User: A tryptophan on a helix near the start of my target sequence marks the site where an antibody Fv is modelled. The target comes from a gammaproteobacterial isoleucyl-tRNA synthetase.

The target sequence is: MNDDFWDELLKVRGEVNKVIEQARADKKVGGSLEAAVTLYADADLAAKLNALGDELRFVLLTSGANVADYASASADAQQSELLKGLKVALE

The starting antibody is: VH: QVQLVESGGGSVQPGRSLRLSCEASGFTVSSQAMHWVRQPPGKGLEWVSSILAAPNYTAYADSVKGRFTISRDNARNSLYLQMNSLRLEDTAFYYCAKPADPSSPEFAGYLYWGQGTLVTVSS VL: QSVLTQPPSASGTPGQRVTISCSGSSSNIGFNDVYWYQQLPGTAPKLLIYRNNKRPSGVPDRFSGSRSGTSASLAISGLRSEDEADYYCAAWDENKIILMVFGTGTKVTVL

Modelled complex:
């Protein structure tokens, strides 16, 4: 197994969890598996995330996970501080 | 009906190898994440290894990394655990397990387990 | 490897309520949902509770779960002799992908 790939996925999960935690504090969701997310990722990161296919949401522990182009991010997507090529939005 | 049946356990001396098998029915082993969990006799459960359905990424507990290899054979609808350089502390019942289908509300838990196969490592 | 802490045993008489605590950390229970497994003597574990407080089909409603902070609890109301088993909590770990951390286990005895 490529440890660098898993380390990057842990960072992505951490950034997703920050967005979910904010939504729980705002009472928009009750638990982690009630949240579906869209990941707006640059080309390199998107390719890695898309390699997981339908299992991406299992790795993120969300009810859904979609990957879209970084440049197409909606206005409500939150810029990841740790990963420059990632924005996260709740669906 | 989902069923998981482990085999290949036995008694071996330290340093030897064993290969465990988990034969699946009621689903396609390539379509789901699959897991090995072990339990030393009289003790608790410990995660050992997992393999994702796509693209076959694998993960291992630190205690077995470099010694154990998880794999599957789609033609035989089976999951394997190759255990090399076995140690006394590897003595345990070994279970294969899978989560519910992705559309199921139980998705993230281990819903289905086999009956387990005993591995004993002793001098 | 991390482990969730449970009392080693709990007991009750038929009809009583028994609770089992499960203590973890911010890297597991503090963020991720909790699962509970029942293991009857000589058998494989069986999923009893998923996502903190939900029951799979076929699990009676006298089993209930809760999660608060970095801790979780399983309650068995109307205790029956067939509930005599080992019970394990579990949660995914934030520090590793695809790592489920199990509890130390609690043996429930029906007196």
């Amino acid at each position: 197994m490529n440890d660098d790939f898993w380390d990057e996925l842990l960072k992505v999960r951490g950034e997703v969890n920050k967005v979910i935690e904010q939504a729980r504090a705002d009472k928009k969701v009750g638990g982690s598996l009630e949240a579906a997310v869209t990941l707006y990722a640059d080309a390199d990161l998107a390719a890695k995330l898309n390699a997981l296919g339908d299992e991406l949401r299992f790795v993120l522990l969300t009810s859904g996970a979609n990957v879209a182009d970084y440049a197409s991010a909606s206005a409500d997507a939150q810029q990841s501080e740790l990963l420059k090529g990632l924005k996260v939005a709740l669906e | 009906q989902v069923q998981l049946v482990e085999s290949g356990g036995g008694s071996v001396q330290p340093g030897r190898s064993l290969r465990l098998s988990c034969e699946a029915s009621g689903f396609t082993v390539s379509s789901q994440a699959m897991h090995w969990v072990r339990q030393p006799p009289g003790k608790g459960l410990e995660w050992v290894s997992s393999i994702l359905a796509a693209p076959n990424y694998t993960a291992y507990a630190d205690s077995v990394k470099g010694r154990f290899t998880i794999s599957r054979d789609n033609a035989r609808n089976s999951l394997y655990l190759q255990m090399n350089s076995l140690r006394l502390e590897d003595t345990a019942f070994y279970y294969c397990a899978k989560p519910a289908d992705p559309s199921s509300p139980e998705f993230a838990g281990y819903l289905y387990w086999g009956q387990g196969t005993l591995v004993t490592v002793s001098s | 490897q991390s482990v969730l802490t449970q009392p080693p045993s709990a007991s009750g008489t038929p009809g009583q309520r028994v609770t089992i605590s499960c203590s973890g950390s911010s890297s597991n229970i503090g963020f991720n949902d909790v699962y509970w497994y029942q293991q009857l003597p000589g058998t494989a574990p069986k999923l009893l509770i998923y996502r903190n407080n939900k029951r799979p089909s076929g699990v009676p409603d006298r089993f209930s779960g809760s999660r608060s902070g970095t801790s979780a609890s399983l309650a068995i109301s109307g205790l029956r002799s067939e509930d005599e088993a080992d019970y394990y909590c579990a949660a995914w770990d934030e520090n590793k992908i695809i790592l489920m951390v199990f509890g130390t286990g609690t043996k429930v005895t029906v007196l």

How do they meet?

Advisor: That tryptophan is target W6. Numbering runs sequentially along each chain, with HC and LC marking the antibody's heavy and light chains. HC L52 and LC I98 lie against target W6 and F58, LC I97 reaches target W6, L9, L10 and V59, and antibody backbone groups hydrogen-bond to target R13, E55 and R57. All structures and binding effects here are model predictions, so experiments might show something different. Each variant is compared with the parent, the best design up to that point.

User: What happens with HC L52P and HC Y57L?

Advisor: Predicted binding is weaker. In the parent's CDR-H2, HC L52 rests against target W6, E55 and F58, and HC Y57 against target F5, W6 and L52. The variant has no reliable structure. Proline may distort the loop, but the two effects cannot be separated.

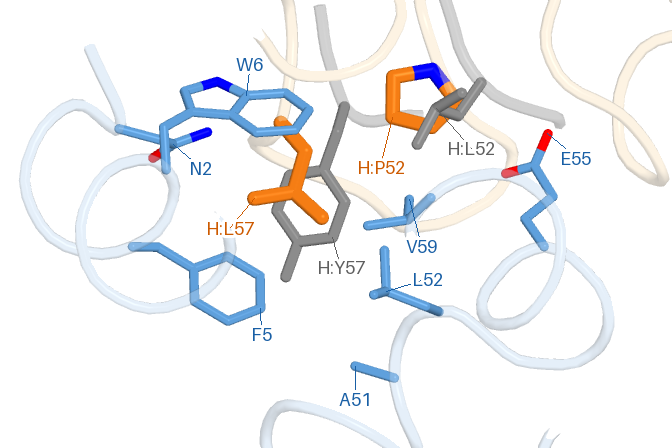
HC L52P and HC Y57L are shown with old side chains in gray, new ones in orange and target residues, including W6 and E55, in blue. Only one of the repeated predictions is pictured each time, with dashes for its possible hydrogen bonds; the text follows the consensus of the predictions, so the two can differ.

User: And HC A54R with LC I97F?

Advisor: Predicted affinity is lower. HC A54 originally bonds through its backbone to target E55, while LC I97, in CDR-L3, occupies the hydrophobic patch beside target W6. Both replacements are bulkier and might crowd these sites, though the new arrangement is too uncertain to tell.

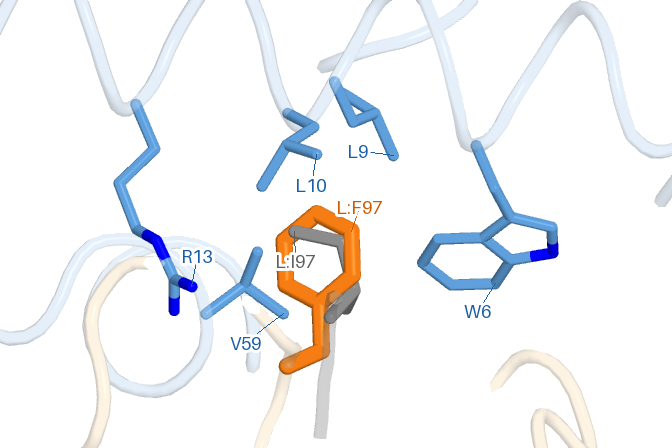
LC I97F is shown with target W6, L9, L10 and V59.

User: What about HC T58V and HC A108V?

Advisor: The pair is predicted to be harmless, with no real gain, so the parent stays. HC V108 in CDR-H3 settles against target L33 and F58, which alanine only grazes. However, HC 58 loses its faint contacts, HC Y57 leaves target F5, and LC I98 leaves target W6. Gains and losses may cancel.

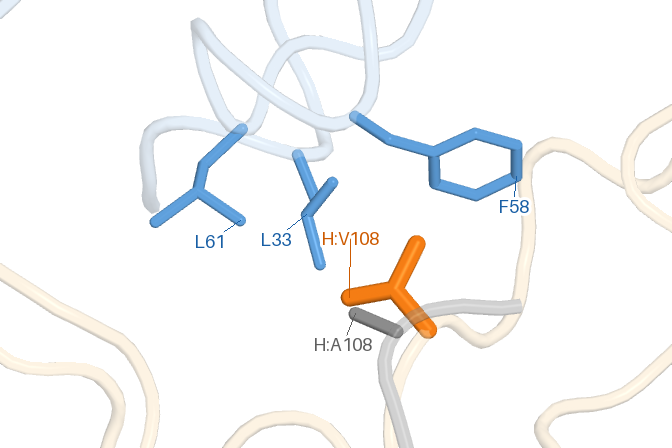
HC A108V is shown with target L33, F58 and L61.

User: Suppose HC T58V comes with HC L52R?

Advisor: The modelled interaction gets weaker. No dependable pose emerges, but arginine puts a charge where leucine covers the rings of target W6 and F58. Since HC T58V is tolerated in the previous pairing, the arginine is the likelier cause, although it is not isolated.

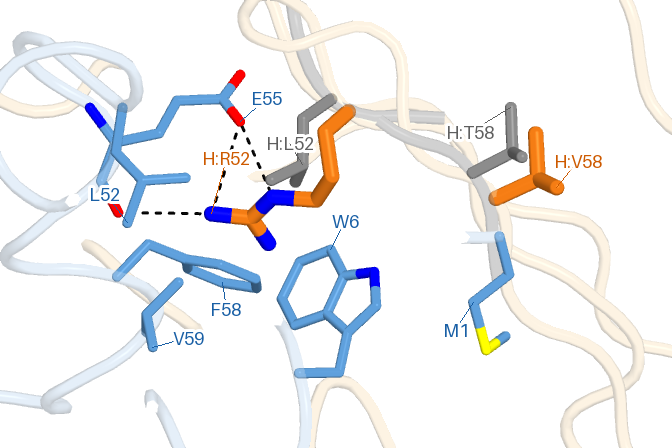
HC L52R and HC T58V appear with target M1, W6, E55 and F58.

User: How does HC L52R fare with LC N95D?

Advisor: Predicted binding is much weaker. LC N95 only brushes target L10 in the parent, and the variant's contacts cannot be trusted. Both substitutions bring charge near hydrophobic surface, where shedding water could be costly, but the size of the drop is unexplained.

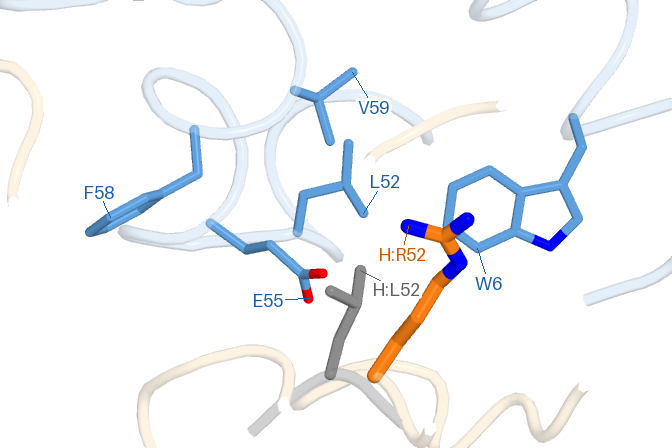
HC L52R appears with target W6, E55, F58 and V59.

User: What do HC S103Y and LC I97S do?

Advisor: Together they are predicted to be harmful. HC S103 starts at the fringe of target R57, whereas LC I97 is well packed. Neither replacement is placed with confidence. A small polar serine would plausibly cover the target's leucines poorly, though the tyrosine may also contribute.

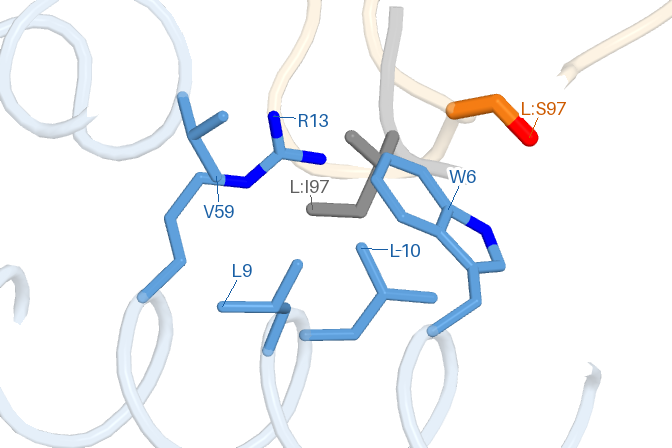
LC I97S is drawn with target W6, L9, L10 and V59.

User: And HC Y57G alone?

Advisor: Predicted binding is stronger, and this variant becomes the parent. Glycine gives up the tyrosine's packing on target F5, W6 and L52, merely skimming target M1 and W6, and LC I98 also loses target W6. In exchange, HC A54 meets target L52, and HC N56 forms a backbone-to-backbone hydrogen bond with target M1. Removing the ring probably lets CDR-H2 settle into a more favorable shape.

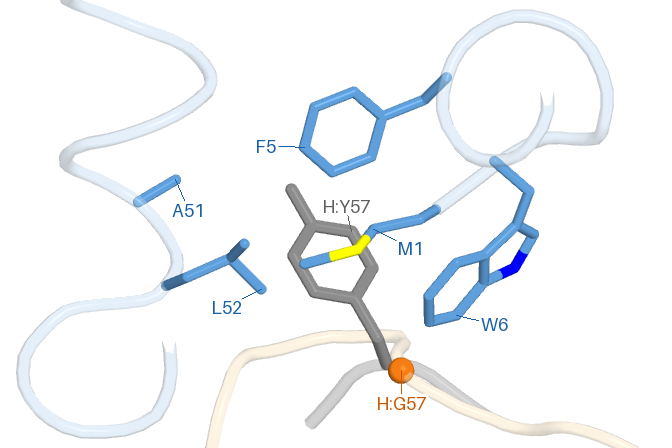
HC Y57G is drawn with target M1, F5, W6 and L52.

User: Does reversing a charge with LC R51D matter?

Advisor: Predicted affinity is about the same, and the substitution is not kept. The CDR-L2 arginine leans on target L33 and hydrogen-bonds to its backbone, while aspartate hardly reaches it. Those contacts seem to contribute little.

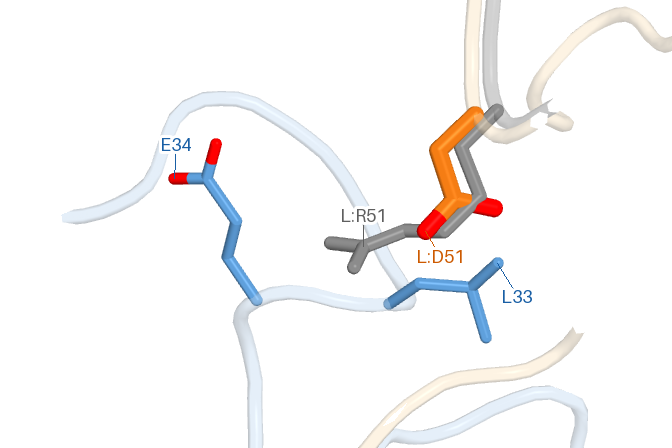
LC R51D is shown beside target L33 and E34.

User: What about HC F107Y?

Advisor: It is level with the parent by the score, so phenylalanine stays. Either ring lies against target R57 and F58, and the added hydroxyl finds no evident partner. Target W6 gains LC I98 as a contact but loses HC L52.

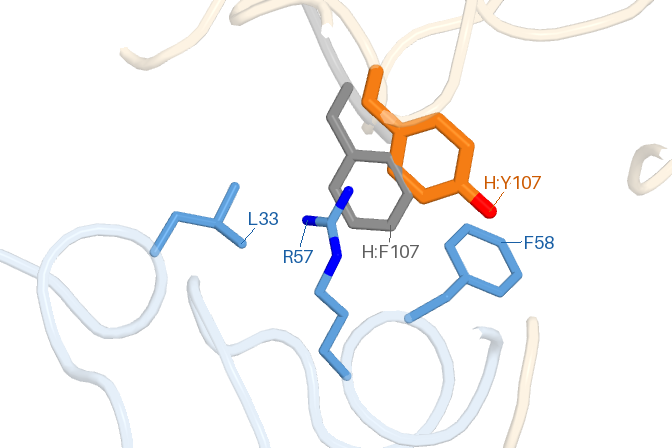
HC F107Y is shown beside target L33, R57 and F58.

User: And LC D33N?

Advisor: The modelled interaction hardly changes, leaving the parent in place. The neutral asparagine packs more closely on target L33. Elsewhere in CDR-L1, LC F31 and LC N32 reach target L61, and LC F31 trades target E21 for R13. Losing the LC E94 bond to target N17 and the LC R51 contact with target L33 may offset this.

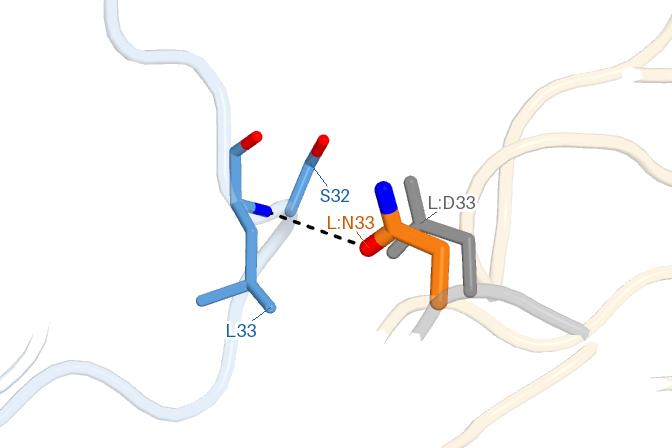
LC D33N appears with target S32 and L33.

User: What comes of HC L52F with HC N56E?

Advisor: Predicted affinity is far lower. The parent has HC L52 against the target's aromatics and HC N56 bonded to the backbone of target M1, while the variant cannot be positioned reliably. A rigid ring may fit badly despite being hydrophobic, or glutamate may unsettle the loop.

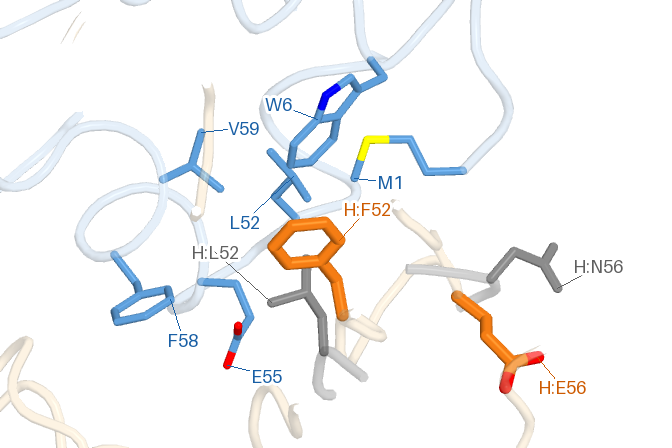
HC L52F and HC N56E appear with target M1, W6 and F58.

User: How about HC L52Y with LC F31L?

Advisor: This variant is far inferior by the score. In the parent, LC F31 lies along target N17 and E21 and has a backbone hydrogen bond with target R24. The new contacts are uncertain. Proline, arginine, phenylalanine and tyrosine at HC 52 all accompany losses, which suggests that leucine's shape matters, though each comes with a second substitution.

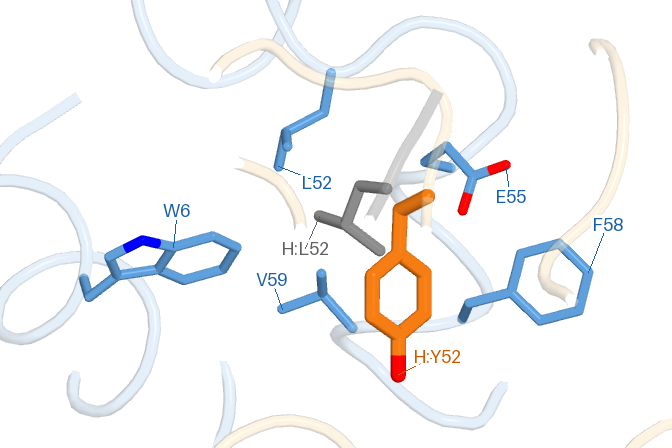
HC L52Y is drawn with target W6, E55, F58 and V59.

User: What happens with HC H35R and HC A54E?

Advisor: Predicted binding is weaker. HC R35 in CDR-H1 packs closer to target F58 than histidine does, but HC E54 only grazes target A51, L52 and E55. The backbone bonds from HC 53 and 54 to target E55 disappear, as does that from HC N56 to target M1. New packing by HC A53 and HC P55 apparently fails to compensate. Repulsion between the two glutamates is one possible cause.

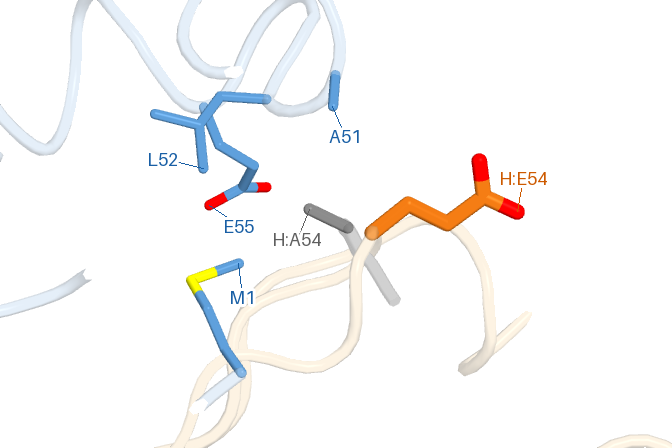
HC A54E is drawn with target M1, A51, L52 and E55.

User: And HC F107W?

Advisor: Predicted affinity is essentially unchanged, so it is not carried forward. Tryptophan keeps target R57 and F58 and adds L33, while HC L52 loses target W6. HC 107 seems to accept all three aromatic rings about equally.

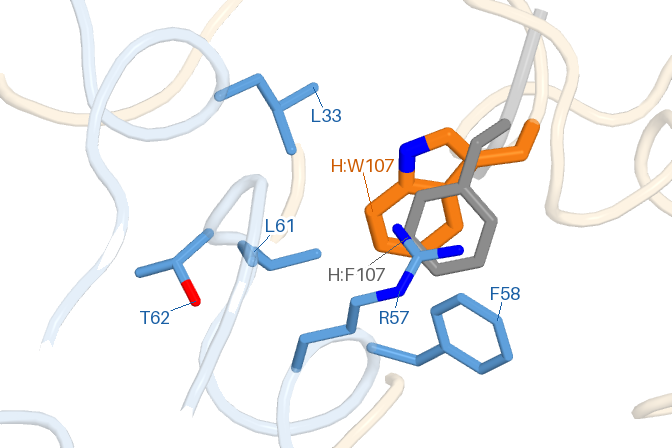
HC F107W is shown with target L33, R57 and F58.

User: What do LC N32Y and LC I97L do?

Advisor: The modelled interaction gets much stronger, and both enter the parent. LC N32 scarcely meets target S32 and L61, whereas tyrosine rests on L61 and hydrogen-bonds to target R13 and N17. LC L97 retains target W6, L9 and L10 but drops V59. HC A33 gains target F58 and LC I98 regains target W6, while LC F31 leaves target E21. Tyrosine's long reach and polar tip offer a plausible explanation, but leucine's share is unknown.

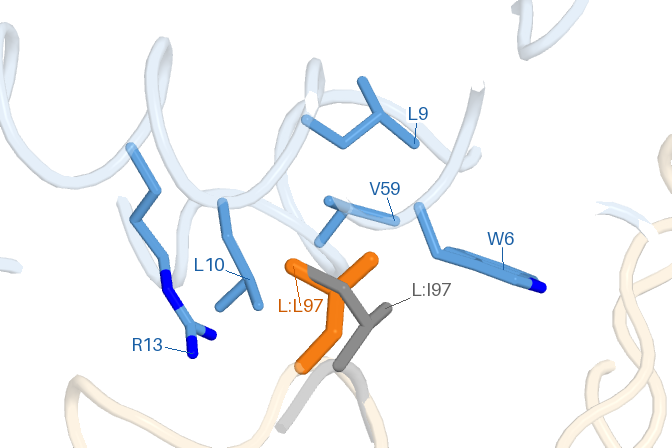
LC I97L is shown with target W6, L9, L10 and V59.

User: What about HC P102Y with LC I98L?

Advisor: Predicted affinity is higher, and both are carried forward. HC Y102 in CDR-H3 keeps proline's backbone bond to target R57, adds a hydrogen bond to target E55, and lies against E55 and F58. LC L98 spans target W6 and F58, where the parent's isoleucine meets only W6. HC L52 also gains target V59, and LC F31 gains target I20. Fuller burial of target F58 may help, through either substitution or both.

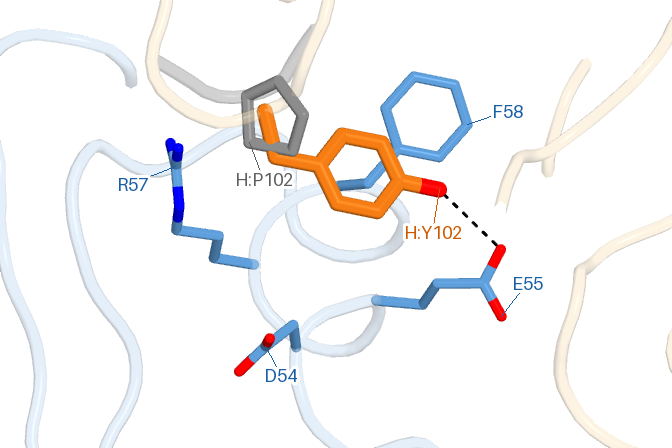
HC P102Y appears with target D54, E55, R57 and F58.

User: How does LC E94V fare?

Advisor: It is predicted to be harmless but brings no advantage, so glutamate stays. The hydrogen bond to target N17 goes, and valine makes only glancing contact with target L10, R13 and N17. That bond appears dispensable, perhaps because water competes for it.

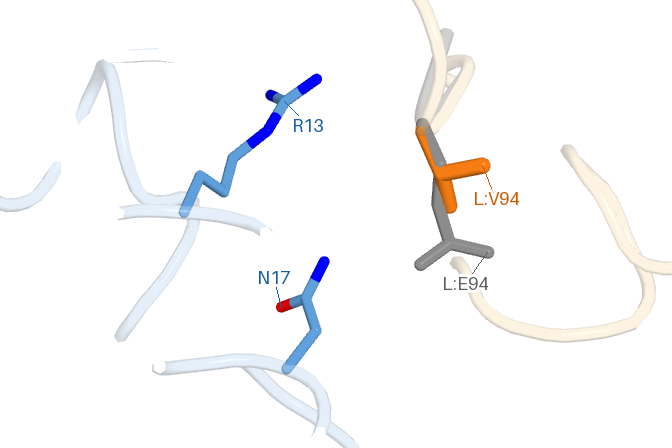
LC E94V appears with target R13 and N17.

User: And LC L97A?

Advisor: Predicted binding is weaker, so leucine stays. In this parent it touches target W6, L9, L10, R13 and V59, while alanine reaches only W6. HC L52 also loses target V59, and a new backbone bond from LC E94 to target R13 evidently cannot make up the difference. This lone substitution supports a need for hydrophobic bulk at LC 97.

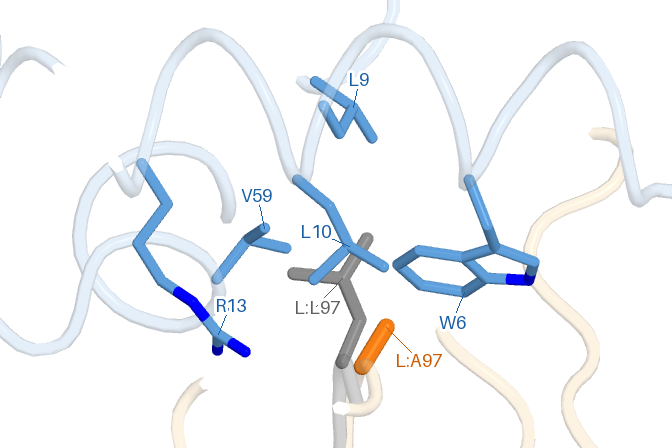
LC L97A is drawn with target W6, L9, L10, R13 and V59.

User: Which design comes out best overall?

Advisor: The one carrying HC Y57G, HC P102Y, LC N32Y, LC I97L and LC I98L. Its predicted binding is much stronger than the starting antibody's, and its interface is modelled with confidence.

Its sequence is: VH: QVQLVESGGGSVQPGRSLRLSCEASGFTVSSQAMHWVRQPPGKGLEWVSSILAAPNGTAYADSVKGRFTISRDNARNSLYLQMNSLRLEDTAFYYCAKPADYSSPEFAGYLYWGQGTLVTVSS VL: QSVLTQPPSASGTPGQRVTISCSGSSSNIGFYDVYWYQQLPGTAPKLLIYRNNKRPSGVPDRFSGSRSGTSASLAISGLRSEDEADYYCAAWDENKLLLMVFGTGTKVTVL

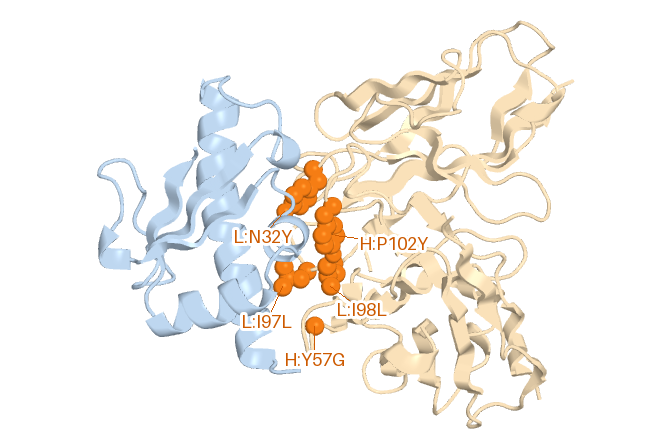
The whole final complex is shown with the target in pale blue, the antibody in pale orange and the changed side chains as orange spheres.

User: So what does this target want from a binder?

Advisor: The predictions favor a hydrophobic core around target W6 and F58, with leucines at HC 52 and LC 98 bridging both rings and another at LC 97 extending over target L9, L10 and V59. LC W92 and an aromatic at HC 107 also flank target F58.

Around that core, they favor tyrosines that both pack and hydrogen-bond, with LC 32 facing target R13, N17 and L61, and HC 102 facing target E55 and F58, though each is seen only alongside a leucine substitution. CDR-H2 does best with glycine at HC 57 and its backbone bonds to target E55 intact.

They disfavor shrinking LC 97 and, less certainly because the evidence comes from pairs, putting a ring there, replacing HC L52 or placing a long charged side chain at HC 54. The substitutions tried at LC 33, 51 and 94 and HC 107 change contacts with little effect on predicted affinity, so an extra contact alone is a poor reason to keep a change.